Interviewer: The target is a DUF2283 domain-containing protein from Verrucomicrobiota: MKKETQKLIVHSSRPPVVEFDAEAMAVYVRFRPGKVARTVECEASSMHVAIDLNGRGDVLGIEAIGMQELVIEQLLAAARVETPKIDYSRARLIATGSLIPA

The starting nanobody, numbered sequentially, is: QVQLVETGGGSVQAGDSLTLSCAASERIDSLYAIGWYRQVPGKEREPVAALRSYGGSTNYADSVEGRFTISRDNAKNTMYLRMSSLKPEDTAVYYCAAITSIRYPRDFKYWGQGTQVTVSS

Predicted structure:
């Protein structure tokens, strides 16, 4: 039996929204909106990675915790996620502030 | 699913100290954040303190800053709220709460049953 490569796919070419919390060394790269139906965790030697999928198995976003520097191509490779060509220079970056609203 | 159980509530006098505990069913270091909310009857729950699991940084509501300290003991899988210089306005039901993911950074989805703290003048 041929072993299938488990490649997860982003079905959007829109620039992502990147939410980050530098104090937690945490980032979420949101490629598209949608209801999360399932989350796949994967092991990387230096970080914890979780991939959110919709009901069809399409990638919605990727969470990384323990990442000191965000390099999106490295995150995609670690998560085994493929994307179409995306213009990351247009990505929106949103800092997570205090966990307690002022 | 994360189950949270608070203990340590009670009645004290203004100026006293009290420590609340929150036992978690999951390892605290596997959560994004864990914290405390409180609720006075007839009002909405308000945030009190939160702690990030990675790195351990904390945030406090202005009304408790300098008086309350959030902490954890990962070996006991327990979070604490040490409350000092208590005031009658700190009287509330205190809830432990948790967030598992940064995608919802202020959306605490898991809650304990609450523990009553009463501060008499």
């Amino acid at each position: 039996m041929k072993k299938e490569t488990q490649k997860l796919i982003v079905h959007s070419s829109r620039p992502p929204v990147v939410e980050f919390d530098a104090e937690a060394m945490a980032v979420y790269v949101r490629f598209r909106p949608g209801k999360v139906a399932r989350t796949v965790e994967c092991e990387a030697s230096s970080m914890h990675v979780a991939i959110d999928l919709n009901g069809r198995g399409d990638v919605l976003g990727i969470e990384a915790i323990g990442m000191q520097e965000l390099v999106i191509e490295q995150l995609l490779a670690a998560a085994r996620v493929e994307t179409p060509k995306i213009d990351y220079s247009r990505a929106r970056l949103i800092a997570t502030g205090s966990l307690i609203p002022a | 699913q994360v189950q949270l159980v608070e203990t340590g509530g009670g009645s004290v006098q203004a100026g006293d100290s009290l420590t609340l505990s929150c036992a978690a069913s999951e390892r605290i270091d596997s959560l994004y954040a864990i914290g405390w909310y409180r609720q006075v009857p007839g009002k909405e729950r308000e945030p009190v303190a939160a702690l990030r699991s990675y790195g351990g940084s904390t945030n406090y509501a202005d009304s408790v800053e300098g008086r309350f300290t959030i902490s954890r003991d990962n070996a006991k899988n327990t979070m604490y709220l040490r409350m000092s210089s208590l005031k009658p306005e700190d009287t509330a039901v205190y809830y432990c709460a948790a967030i598992t993911s940064i995608r919802y950074p202020r959306d605490f989805k898991y809650w304990g049953q609450g523990t009553q703290v009463t501060v008499s003048s």

Designer: All structures and binding effects here are computational predictions, not experimental observations.

Interviewer: What does Y32T/S101L do?

Designer: It is predicted to be strongly deleterious. In the starting design, Y32 in CDR1 hydrogen-bonds to target D21 and rests against A24, A26 and L99, while S101 in CDR3 hydrogen-bonds to target E63. Threonine lacks tyrosine's reach, and leucine has no hydroxyl. The mutant has no reliable binding pose, and either mutation could be responsible.

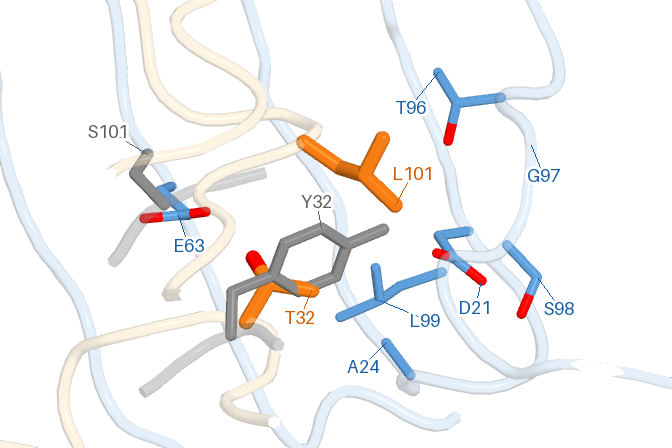
Y32T/S101L near target D21, A24, E63 and L99, with old side chains gray, new ones orange and target residues blue. Each close-up shows one of several predicted models, with close polar atoms joined by dashes; some don't hold up in repeat predictions, and the text doesn't count them.

Interviewer: And Y32S/G55R?

Designer: This pair is also predicted to be strongly deleterious, with no trustworthy pose. Serine removes the ring at 32, and arginine adds bulk in CDR2 where glycine only grazes target E23. Both mutants lose Y32, which suggests it matters, but neither tests it alone.

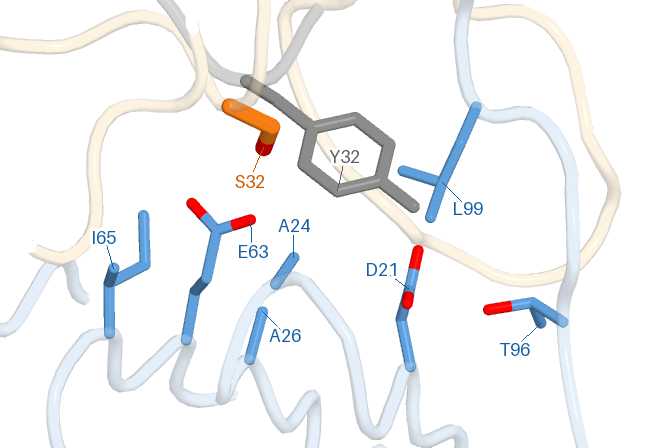
Y32S with target D21, A24, A26 and L99.

Interviewer: What about R103V in CDR3?

Designer: The prediction is neutral, so the baseline stays. R103 forms a salt bridge with target D52, hydrogen-bonds to T39 and lies against Y28. Valine gives up the polar bonds but keeps Y28 and touches E19. Small contact gains elsewhere may offset the loss.

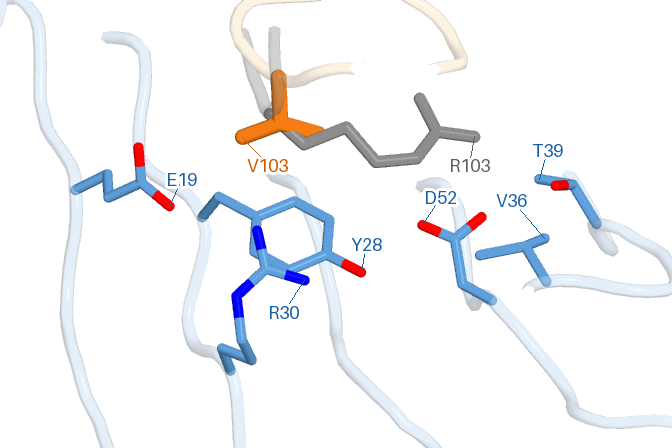
R103V with target E19, Y28, T39 and D52.

Interviewer: How does S101R fare?

Designer: It is predicted to be beneficial and becomes the baseline. Serine offers one hydrogen bond to target E63, whereas arginine forms salt bridges with both D52 and E63. A long, positively charged side chain seems well suited to these acidic strand residues.

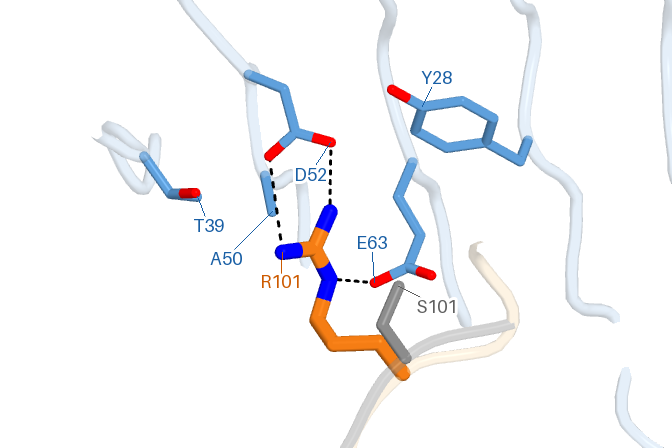
S101R with target D52 and E63.

Interviewer: What happens with N59H/R103G?

Designer: Together they are predicted to be strongly deleterious. N59 in CDR2 lies along the target's S98–I100 loop, hydrogen-bonding to S98 and the L99 backbone, and histidine may not reproduce that geometry. Glycine removes R103's bridge to target D52 and could loosen CDR3. With no dependable pose, the effects cannot be separated.

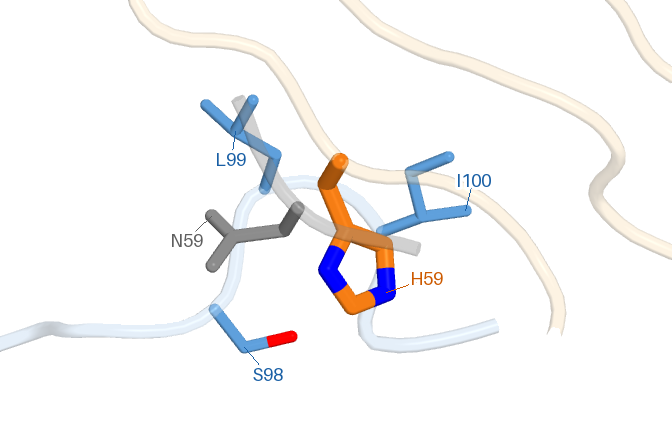
N59H beside target S98, L99 and I100.

Interviewer: And Y54I, in CDR2?

Designer: This one is predicted to be neutral and is not kept. Tyrosine touches target A24, M25, I65 and G66, while isoleucine reaches only A24 and M25. The ring's extra reach appears dispensable.

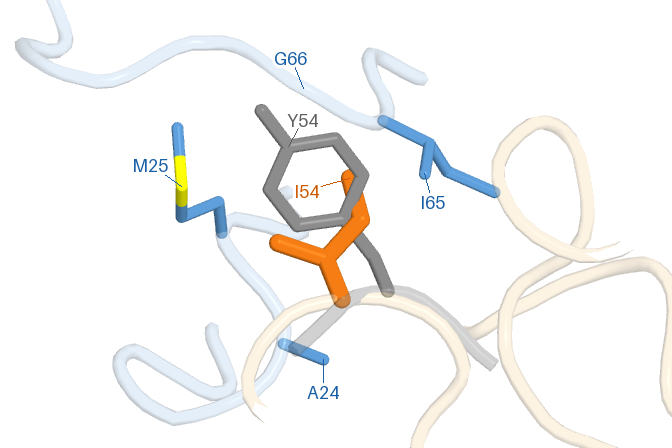
Y54I with target A24, M25, I65 and G66.

Interviewer: What about Y54V/P105R?

Designer: The combination is predicted to be beneficial, and both mutations join the baseline. Valine, like isoleucine, keeps target A24 and M25. In CDR3, P105 has no consistent target contact, but arginine forms a salt bridge with E19. Since Y54I is neutral, that bridge is a plausible source of the gain, though neither mutation is tested alone.

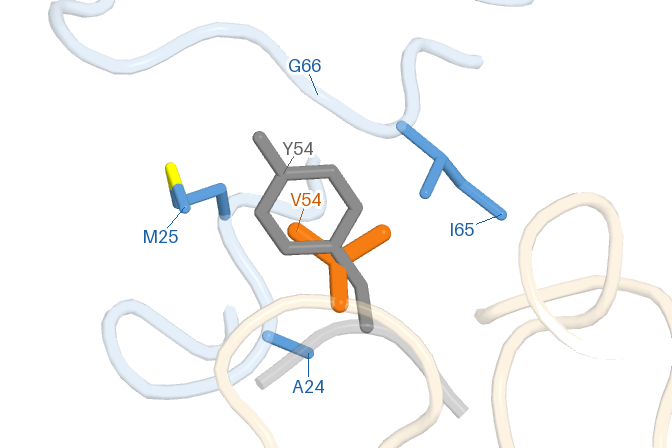
Y54V with target A24, M25, I65 and G66.

Interviewer: What does N59Y do?

Designer: It is predicted to be strongly deleterious. Tyrosine touches only target I100, losing asparagine's hydrogen bonds to S98 and the L99 backbone. New contacts appear elsewhere, including binder R27 with target E43, but do not compensate. The loop seems to need a compact polar partner here.

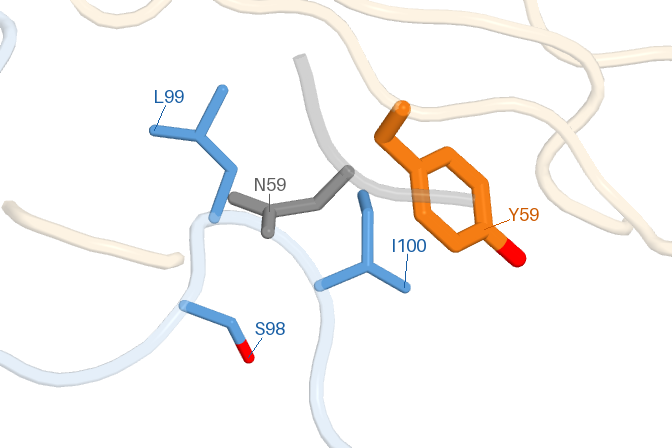
N59Y beside target S98, L99 and I100.

Interviewer: And the binder's A50Y?

Designer: Here too the prediction is strongly deleterious. This CDR2 alanine sits against target L99. Tyrosine adds contact with I100 and a hydrogen bond to the L99 backbone, yet binder A33 loses L99, V54 loses A24 and N59 no longer nestles against S98. The ring probably displaces its neighbours from a snug fit.

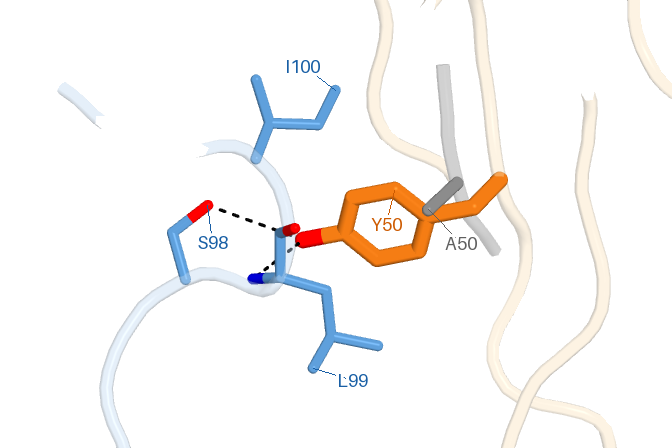
Binder A50Y with target S98, L99 and I100.

Interviewer: How does R52Y/R101Y come out?

Designer: It is predicted to be strongly deleterious and yields no credible pose. R52 in CDR2 forms salt bridges with target D21 and E23 and hydrogen-bonds to the G97 backbone, while R101 pairs with target D52 and E63. Tyrosines leave both acidic patches without those positive partners.

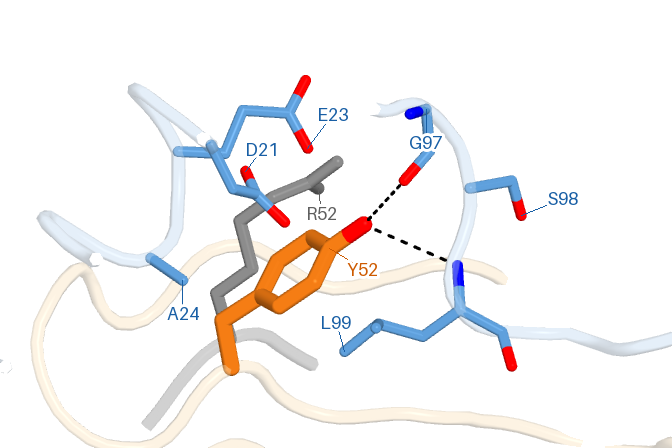
Binder R52Y with target D21, E23 and G97.

Interviewer: What about R52L/F108W?

Designer: A strongly deleterious effect is predicted. Leucine still touches target E23, A24 and L99, but loses both salt bridges and the G97 bond. In CDR3, tryptophan presses on target L99, which F108 only brushes, while binder A33 loses L99 and N59 loses its backbone bond. Lost charge and crowding could both contribute.

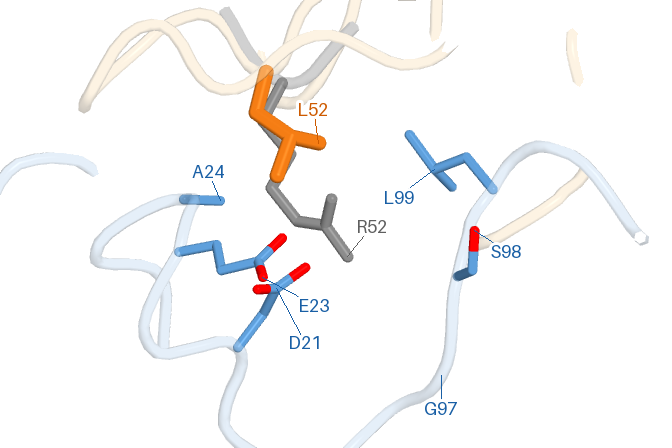
Binder R52L with target D21, E23, A24 and L99.

Interviewer: And G55A?

Designer: It is predicted to be strongly deleterious. Both residues only skim target E23, so local contacts do not explain this, although binder R106 loses its contacts with target S98 and P101. CDR2 may need a backbone shape that glycine adopts most easily, which would also fit the Y32S/G55R result.

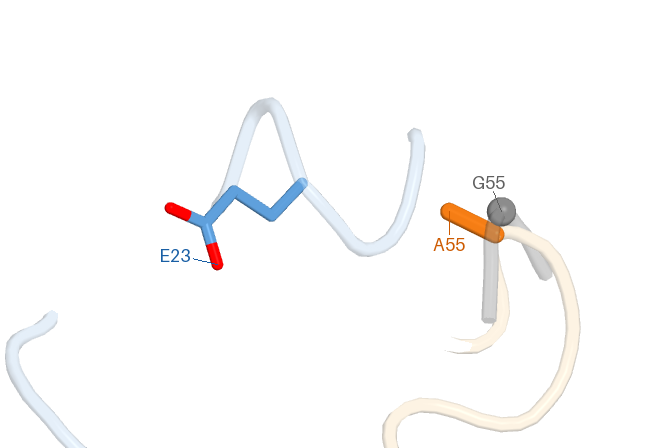
G55A near target E23.

Interviewer: What does R52Y do alone?

Designer: By itself it is predicted to be strongly deleterious. Tyrosine keeps contact with target E23, A24 and L99 and hydrogen-bonds to the L99 backbone. However, the salt bridges and G97 bond disappear, as does binder S57's bond to E23. With the leucine mutant, this suggests that filling the space cannot replace arginine's charge and bonding.

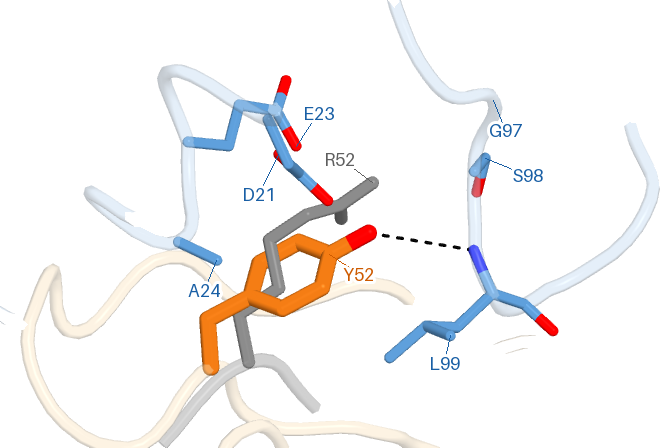
Binder R52Y with target D21, E23, G97 and L99.

Interviewer: What about I102W/F108Q?

Designer: The pair is predicted to be strongly deleterious. I102 in CDR3 nestles among target F20, D21, A26, V27, Y28, E63 and T96. Tryptophan keeps most of these and the backbone bond to E63, but binder Y32 no longer rests against D21. Glutamine at 108 makes no lasting contact. The larger ring may distort the fit, or losing phenylalanine may unsettle CDR3.

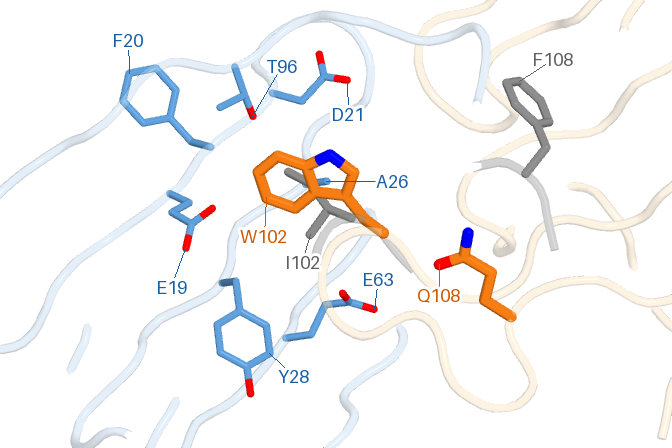
I102W/F108Q with target F20, D21, A26, Y28 and E63.

Interviewer: And S53G, in CDR2?

Designer: It is predicted to be beneficial and enters the baseline. Neither residue steadily touches the target, and the only contact change is that I102 loses target Y28, so contacts offer no explanation. Glycine might let the loop beside R52 settle more comfortably.

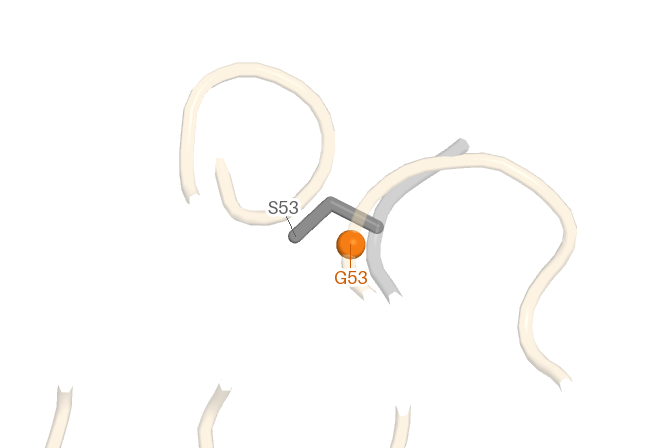
S53G, with no target residue close enough to be drawn.

Interviewer: What happens with the binder's I99V/R106D?

Designer: This CDR3 pair is predicted to be beneficial, and both mutations are kept. Neither residue at 99 steadily contacts the target. R106 hydrogen-bonds to the target's S98 backbone and touches L99 and P101, all of which aspartate gives up. Binder R101 gains target A50, while Y32 loses a bond to T96. These changes do not explain the gain; a better loop shape or charge balance is possible, but neither mutation can be credited alone.

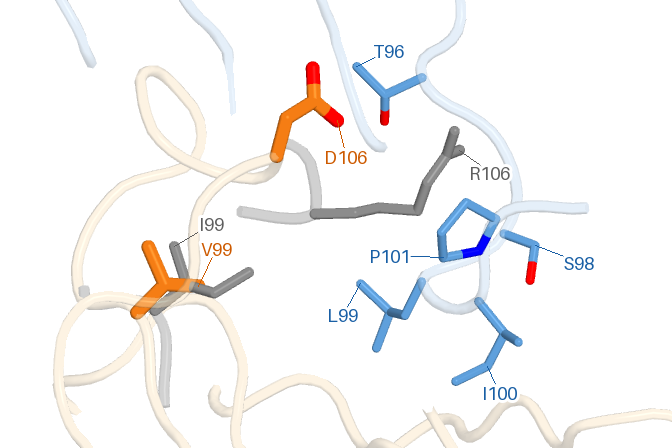
Binder I99V/R106D near target S98, L99 and P101.

Interviewer: Which design is best overall?

Designer: The one carrying S53G/Y54V/I99V/S101R/P105R/R106D, which is predicted to be far better than the start and has a confidently modelled interface: QVQLVETGGGSVQAGDSLTLSCAASERIDSLYAIGWYRQVPGKEREPVAALRGVGGSTNYADSVEGRFTISRDNAKNTMYLRMSSLKPEDTAVYYCAAVTRIRYRDDFKYWGQGTQVTVSS

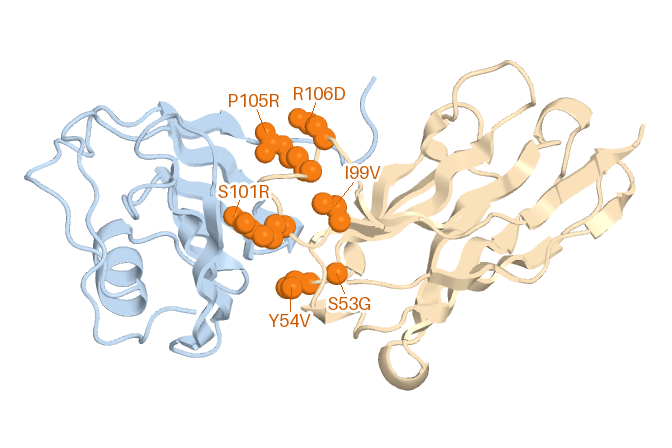
The final complex, with the target pale blue, the binder pale orange and side chains that differ from the start as orange spheres.

Interviewer: So what does this target want from a binder?

Designer: The predictions favor arginines facing its acidic residues: binder R52 at target D21 and E23, R101 at D52 and E63, and probably R105 at E19. R103 also reaches target D52, but valine is tolerated there in the starting design.

They also favor a close fit along the target's S98–I100 loop, with a small binder residue at 50 and asparagine at 59 to bond to the backbone. Binder Y32 and I102 supply aromatic and aliphatic packing around target D21 and A26 and look worth keeping, although both are changed only in pairs. Within CDR2, glycine is preferred at 53 and 55, and a modest hydrophobic side chain suffices at 54.

The changes to avoid are removing the charge at binder 52, placing bulky rings at 50 or 59, and adding a side chain at 55. Extra local contact is not predicted to help when it disturbs the neighbouring interactions.